# Reading an antibody interface with phosphoribosylglycinamide formyltransferase

The starting design was an antibody Fv modelled against *Clostridium estertheticum* phosphoribosylglycinamide formyltransferase, possibly just one domain of it. It sat across helical segments and their adjoining loops.

Target sequence: MPIKEAVKIVMFKCDVSLTQLVHLLNEKYDCQDTIQNLEKKINKGTLKYREAEEIAEVLGYEIQWVKNRRLMC

Starting design: VH: EVQLVESGGGLVQPGGSLRLSCAASGFTDDRALVHWVRQAPGKGLEWVASIKPSRGTTSYADSVKGRFTISADTSKNTAYLQMNSLRAEDTAVYYCARDGYRYGGGRGYIFAMPYWGQGTLVTVSS VL: DIQMTQSPSSLSASVGDRVTITCRASQSVSFHLAWYQQKPGKAPKLLIYSSSSLLSGVPSRFSGSRSGTDFTLTISSLQPEDFATYYCQQNFLSPYTFGQGTKVEIK

The two are predicted to dock like this:
């Protein structure tokens, strides 16, 4: 799933607006985003992995790497 | 094993000033919020102010805006509350509290205050 | 500001009783709700964060739940050490407001 769609679905499920998300991230983590800048990063898929993890955590989610069971690693 | 120790409380006249300190020991993360929470005698808990030490960004309760200033010195692992223009209704025990992490090292942010000091009493009286 | 309204303001209970305390937010706080225990002369102690997550070291008789803006703290079997005042707090938007508290007393 693209990060844009994943973030929007999770925000909807958690009843968290973009404005509230920016506030939560700026209060709880080491960032200082504007609403406009965060929206651009989400829409263009230019979030850093750390940023995606922080968004997930503050919304009650965890990003996981799941092993493909067909592949021998 | 984070420990917080408040100091600087005392008796002060209305209109006076005090500076409270919150010294932390043990592992702390400068990205985690530090809070001041007060409790007037026989009353409930009231959040006063927060600071993110890594960024210096602050927030305040309306009851103290313009009179109180929260600050942090990361090199001393200490937060401060400068209280000016004190009023009788500011009489309270002032607690320092801090957000934390489940695993340490900036992982698993706890959206609450797991660490509290013992409190320091501020009395504003003529 | 988001107001947190606790009920009841106080209750009397016996050891072994199931105790339920509720907290209502004046607007959505998502899951960002914590419960604290405070005994006389002591600092508050965190019990539950994120509505239902039990802090490590807190007895499993404590649990939290959420339905919309209504939050519940439950003590499944009250113990002598549980007589205290309990506070909810929203951690969603500053100001990070507390409920007025619920005093749990021995019957």
């Amino acid at each position: 799933m693209p990060i844009k769609e994943a973030v929007k679905i999770v925000m909807f499920k958690c009843d968290v607006s973009l404005t509230q998300l920016v506030h939560l991230l700026n209060e709880k983590y080491d960032c200082q985003d504007t609403i406009q800048n965060l929206e651009k990063k989400i829409n263009k898929g230019t979030l850093k992995y750390r940023e995606a993890e922080e968004i997930a955590e503050v919304l009650g989610y965890e990003i996981q790497w799941v092993k493909n069971r067909r592949l021998m690693c | 094993e984070v420990q917080l120790v408040e100091s600087g409380g005392g008796l002060v006249q209305p209109g006076g000033s005090l500076r409270l300190s919150c010294a932390a020991s043990g592992f702390t993360d400068d990205r985690a919020l530090v809070h001041w929470v007060r409790q007037a005698p026989g009353k409930g808990l009231e959040w006063v102010a927060s600071i993110k030490p890594s960024r210096g960004t602050t927030s305040y309760a309306d009851s103290v805006k313009g009179r109180f200033t929260i600050s942090a010195d990361t090199s001393k692992n200490t937060a401060y509350l400068q209280m000016n223009s004190l009023r009788a209704e500011d009489t309270a025990v002032y607690y320092c509290a801090r957000d934390g992490y489940r695993y340490g090292g900036g992982r698993g942010y706890i959206f609450a205050m797991p660490y509290w000091g013992q409190g320091t009493l501020v009395t504003v009286s003529s | 500001d988001i107001q947190m309204t606790q009920s009841p303001s106080s209750l009397s209970a016996s050891v072994g009783d199931r105790v339920t305390i509720t907290c209502r937010a004046s607007q959505s706080v998502s899951f960002h709700l914590a419960w604290y225990q405070q005994k006389p002369g002591k600092a508050p102690k965190l019990l539950i964060y994120s509505s239902s997550s039990l802090l490590s070291g807190v007895p499993s008789r404590f649990s939290g739940s959420r339905s919309g803006t209504d939050f519940t703290l439950t003590i499944s079997s009250l113990q002598p050490e549980d007589f205290a005042t309990y506070y909810c707090q929203q951690n969603f938007l500053s100001p990070y407001t507390f409920g007025q508290g619920t005093k749990v007393e021995i019957k």

Numbering is sequential along each chain, and residues without a heavy-chain or light-chain label belong to the target. CDR-H2 met the stretch from Asn26 to Cys31, while CDR-H3 lay against Lys28, Glu57 and Val58. CDR-L1 covered Val58 through Gly60, and CDR-L3 followed the helix from Gln20 to Glu27. All structures and outcomes here are computed predictions, untested by experiment.

## CDR-L1 beside Val58 and Leu59

When light-chain Phe31→Gln was introduced into the starting design, predicted binding was essentially unchanged. The ring had rested on Val58, Leu59 and Gly60, whereas glutamine only grazed Leu59 and Gly60. A new hydrogen bond from light-chain Asn91 to Lys28 may have offset the loss. The substitution was not kept.

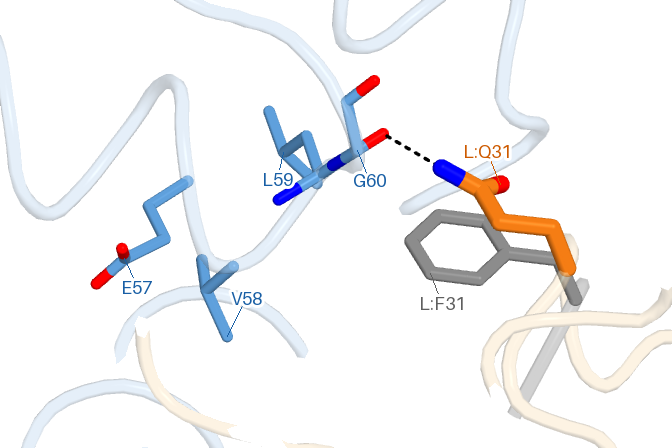
Light-chain Phe31→Gln, with the old side chain gray, the new one orange and target Glu57 through Gly60 blue. Each close-up shows one of several predicted models, with close polar atoms joined by dashes; some don't hold up in repeat predictions, and the text doesn't count them.

Taken on its own, light-chain Phe31→Asn appeared binding-neutral in the model. The shorter amide scarcely reached Gly60, while light-chain Ser30 gained a hydrogen bond to the Leu59 backbone. The ring seemed dispensable in this background, but the starting design remained the current lead.

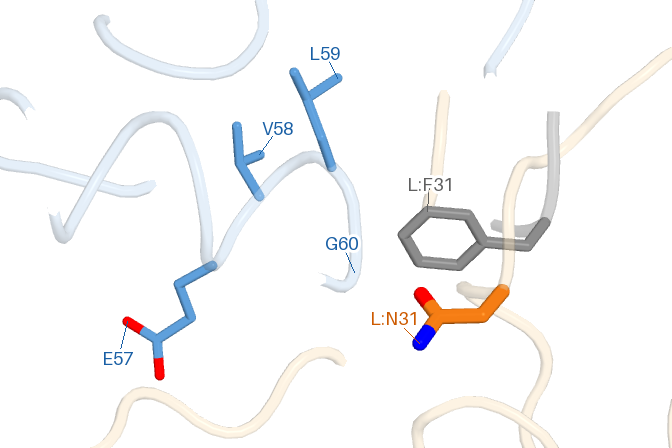
Light-chain Phe31→Asn beside target Glu57 through Gly60.

## CDR-H2 and the loop around Asp30

The binder was altered by heavy-chain Arg55→Leu, and its predicted grip tightened. Arginine had formed a salt bridge with Asp30, hydrogen-bonded to its backbone and touched Cys31. Leucine instead lay against Asp30 and Gln32, while heavy-chain Ser54 picked up a hydrogen bond to Asp30 and CDR-L3 gained contacts with Leu24 and Glu27. Salt bridges carry a desolvation cost, so compact packing beside a neutral hydrogen bond may have been the better trade. This variant became the current lead.

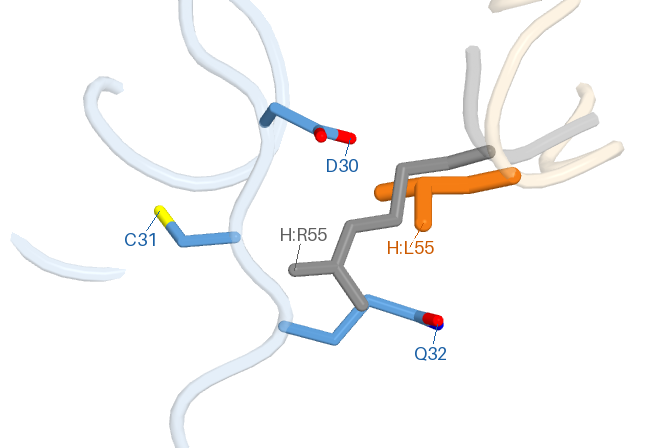
Heavy-chain Arg55→Leu beside target Asp30, Cys31 and Gln32.

The expected effect of heavy-chain Lys52→Tyr on affinity was severely detrimental. Lysine had donated hydrogen bonds to the backbone of Asn26, Glu27 and Tyr29, where a helix ends and exposes its carbonyls. Tyrosine probably could not replace that ammonium cap, although the variant gave no reliable bound structure to inspect.

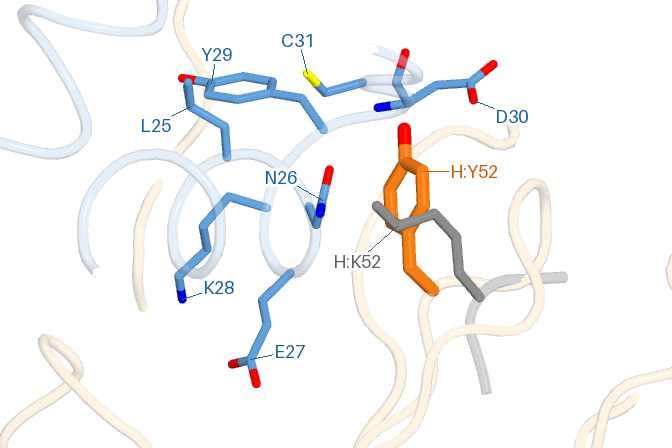
Heavy-chain Lys52→Tyr with target Leu25 through Cys31.

## The light-chain face, CDR-L1 and CDR-L3

Had light-chain Phe31→Leu been adopted, the target would have been held more weakly, by prediction. Leucine retained Leu59 and Gly60 but lost Val58, and heavy-chain Lys52 lost its bond to Asn26. Since both amides had surrendered more packing without penalty, albeit in the starting design, the local contacts did not explain this result.

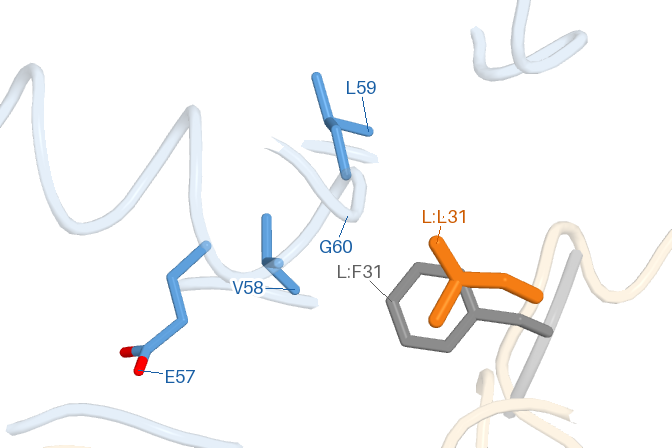
Light-chain Phe31→Leu beside target Glu57 through Gly60.

When light-chain Ser28→Lys was introduced into the current lead, computed binding was greatly weakened. Serine in CDR-L1 had only brushed Asp15. Lysine formed a salt bridge with it and hydrogen-bonded to its backbone and to Gln20. However, light-chain Leu93 left Leu24, and light-chain Ser94 lost its backbone bond to Glu27. The new peripheral contacts may have come at the expense of CDR-L3's fit.

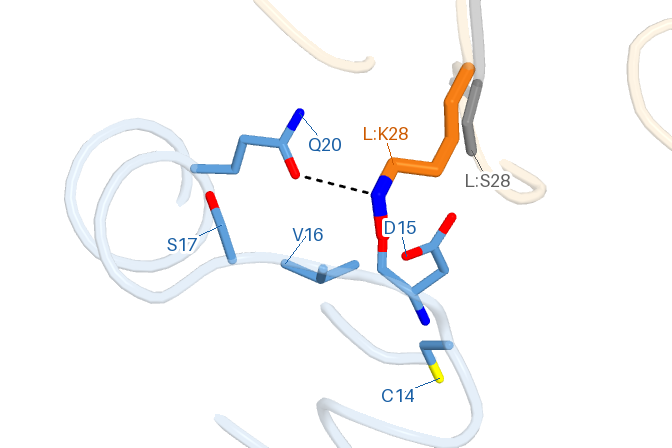
Light-chain Ser28→Lys near target Cys14 through Ser17 and Gln20.

On its own, light-chain Leu93→Ile appeared to disfavor modelled binding. Leucine in CDR-L3 had nestled against His23 and Leu24, whereas isoleucine met Gln20 and His23. The backbone bond from light-chain Ser94 to Glu27 also disappeared. As these side chains are similarly hydrophobic, shape was the likelier problem.

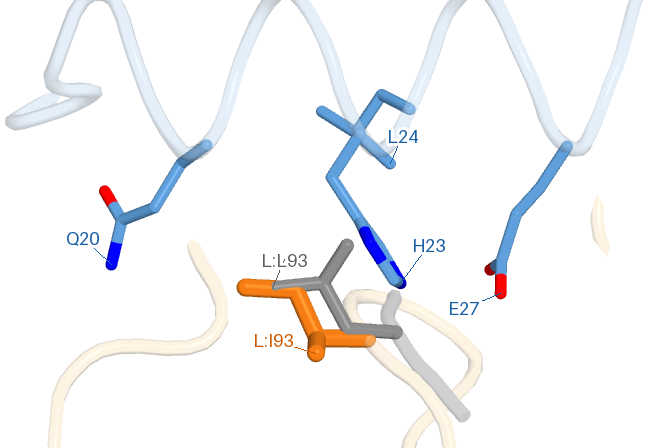
Light-chain Leu93→Ile beside target Gln20, His23, Leu24 and Glu27.

Another variant carried light-chain Leu93→Thr, which loosened the predicted grip. Threonine hydrogen-bonded to His23 but gave up leucine's packing against His23 and Leu24. The polar contact apparently did not repay that loss, even with light-chain His32 now touching Leu24.

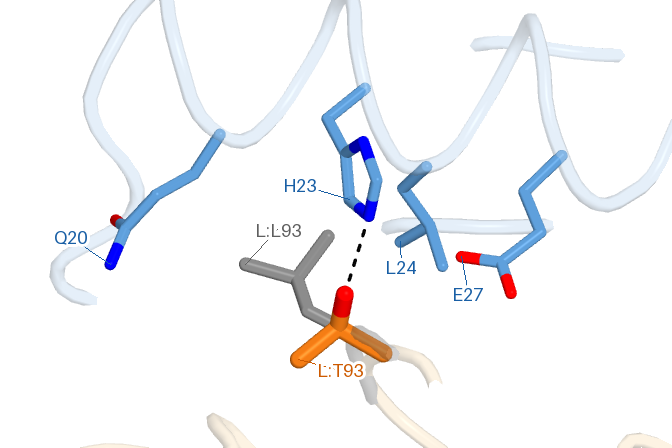
Light-chain Leu93→Thr beside target Gln20, His23, Leu24 and Glu27.

The computed effect of light-chain Ser30→Leu on affinity was beneficial. Serine had made no lasting contact, but leucine reached from CDR-L1 to Cys14, Val16 and Leu59. Covering this hydrophobic patch plausibly outweighed the contacts that light-chain Phe92 lost with Val16 and Gln20. The substitution joined heavy-chain Leu55 in the current lead.

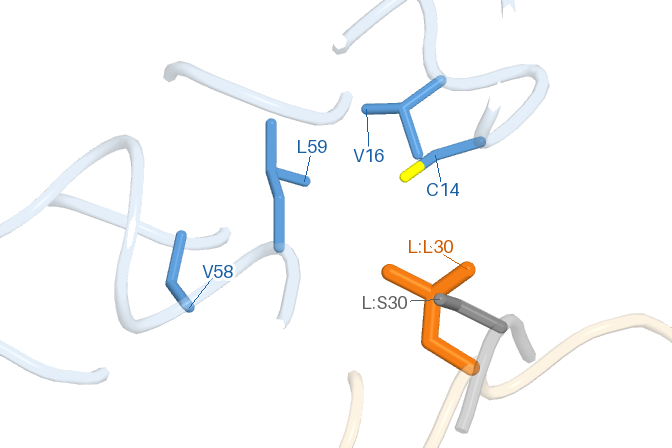
Light-chain Ser30→Leu near target Cys14, Val16, Val58 and Leu59.

Had light-chain Phe92→Asp been adopted, the expected hold would have been far weaker. The CDR-L3 ring had still leaned on Leu24, and the aspartate variant could not be placed reliably on the target. Setting a small, charged group against a nonpolar surface was a plausible cause.

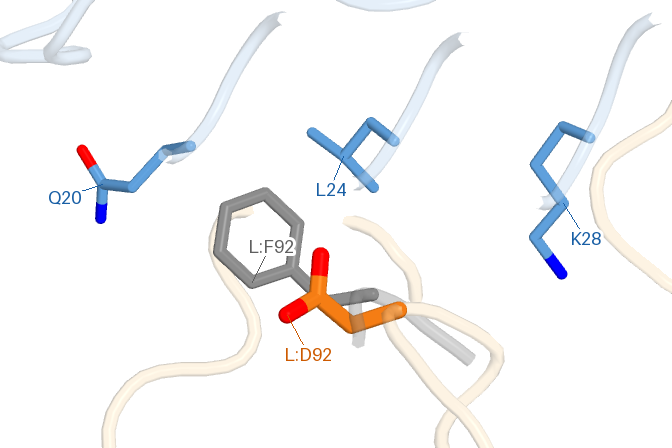
Light-chain Phe92→Asp with target Gln20, Leu24 and Lys28.

When light-chain Tyr96→Arg was introduced, predicted binding weakened. Tyrosine's hydrogen bond to Glu27 became a salt bridge, but arginine also brought positive charge close to Lys28. That repulsion may have outweighed the attraction, and the heavy chain also lost packing against Tyr29, Cys31 and Gln32.

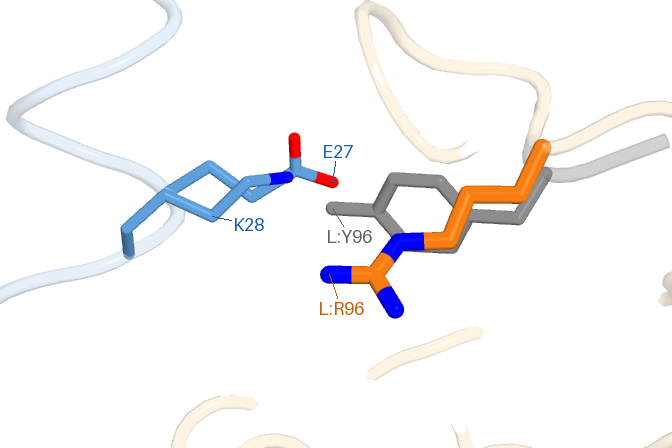
Light-chain Tyr96→Arg beside target Glu27 and Lys28.

Taken alone, light-chain Leu93→Asn appeared to disfavor computed binding. Asparagine touched and hydrogen-bonded to His23 but missed Leu24, and several CDR-H2 contacts slipped. Isoleucine, threonine and asparagine had all lost this position's contact with Leu24, suggesting that leucine's reach toward it mattered.

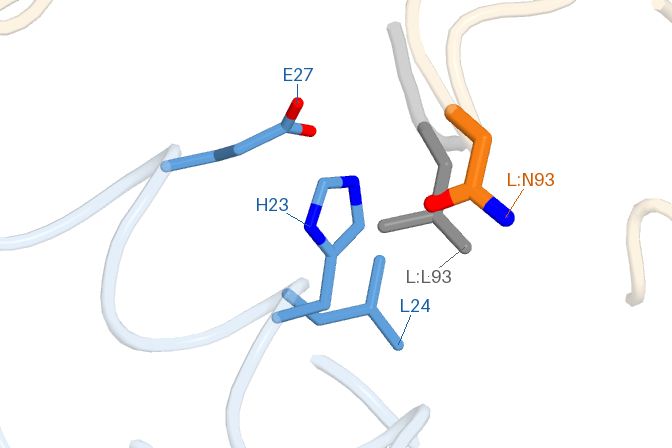
Light-chain Leu93→Asn beside target His23, Leu24 and Glu27.

## CDR-H3, CDR-L2 and CDR-H2

The binder was altered by heavy-chain Phe111→Trp, and its modelled grip tightened. In the current lead, phenylalanine had contacted Lys28, Tyr29 and Glu57. Tryptophan kept these and added Val58, while the backbone of light-chain Phe92 gained a hydrogen bond to Lys28. The larger indole probably filled the space between the two target segments more completely. This variant became the current lead.

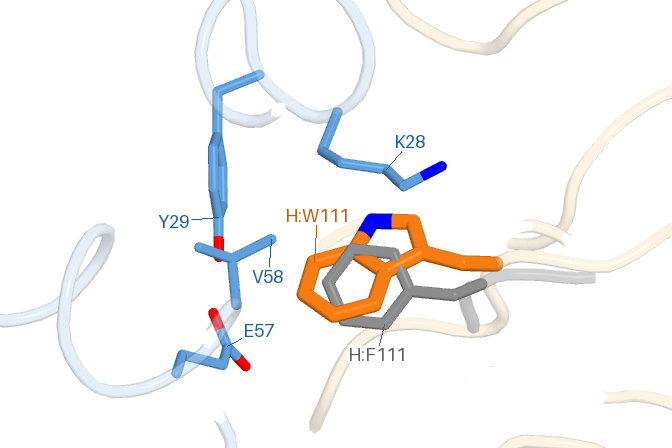
Heavy-chain Phe111→Trp among target Lys28, Tyr29, Glu57 and Val58.

The expected effect of light-chain Leu55→Gln on affinity was detrimental. Neither side chain at this CDR-L2 position made steady contact with the target, so direct interactions offered no explanation. Heavy-chain Tyr109 did lose its packing against Tyr29, hinting at an indirect effect through CDR-H3.

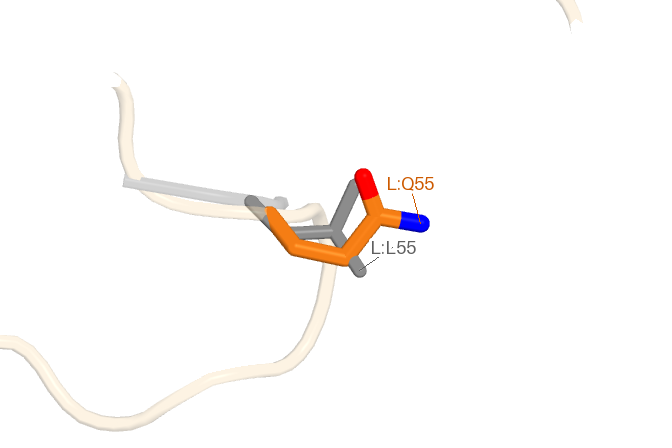
Light-chain Leu55→Gln, with no target residue near enough to be drawn.

Had heavy-chain Lys52→Ile been adopted, the predicted hold would have been much weaker. Isoleucine merely skimmed Asn26, Glu27 and Tyr29, and its side chain could not donate lysine's hydrogen bonds. Neighboring heavy-chain Ser54 also lost its bond to Asp30. Together with the tyrosine variant, this suggested that the helix end favored a flexible, positively charged donor.

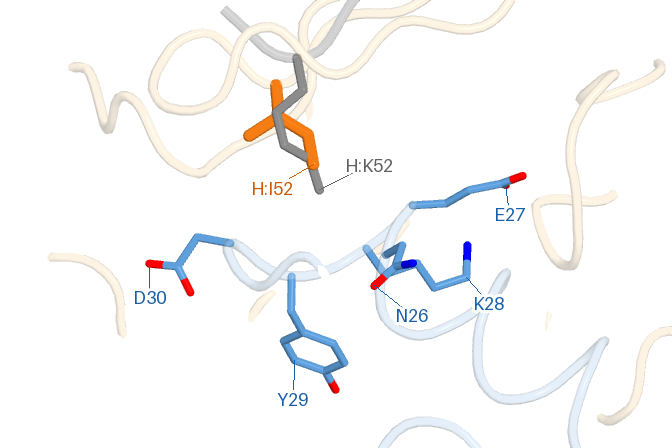
Heavy-chain Lys52→Ile beside target Asn26 through Asp30.

## The interface as a whole

The best design combined heavy-chain Arg55→Leu, light-chain Ser30→Leu and heavy-chain Phe111→Trp. It was predicted to bind far better than the starting design, with a confidently modelled interface.

Final design: VH: EVQLVESGGGLVQPGGSLRLSCAASGFTDDRALVHWVRQAPGKGLEWVASIKPSLGTTSYADSVKGRFTISADTSKNTAYLQMNSLRAEDTAVYYCARDGYRYGGGRGYIWAMPYWGQGTLVTVSS VL: DIQMTQSPSSLSASVGDRVTITCRASQSVLFHLAWYQQKPGKAPKLLIYSSSSLLSGVPSRFSGSRSGTDFTLTISSLQPEDFATYYCQQNFLSPYTFGQGTKVEIK

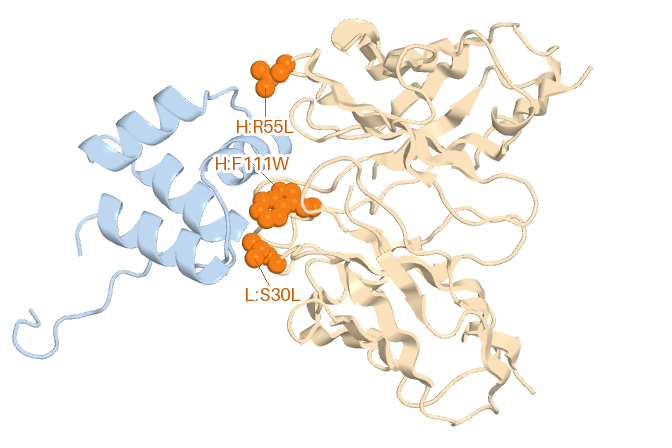
The final complex, with the target pale blue, the binder pale orange and the substituted side chains as orange spheres.

The predictions favored a polar anchor supported by well-fitted hydrophobic side chains. The anchor was heavy-chain Lys52, capping the backbone at Asn26, Glu27 and Tyr29. Around it, they favored leucine at heavy-chain 55 against Asp30 through Gln32, a large aromatic at heavy-chain 111 spanning Lys28 and Val58, and an aliphatic side chain at light-chain 30 beside Cys14 and Leu59. Along the helix, they preferred light-chain Phe92 and Leu93 against Leu24, with the neutral donor light-chain Tyr96 serving Glu27.

They disfavored replacing the anchor, putting polar or β-branched residues at light-chain 93, and placing an acid at light-chain 92. Positive charges at light-chain 28 or 96 fared poorly despite forming salt bridges. Light-chain 31 accepted amides in the starting design but not leucine later, and light-chain Leu55 was better retained even without a steady contact of its own.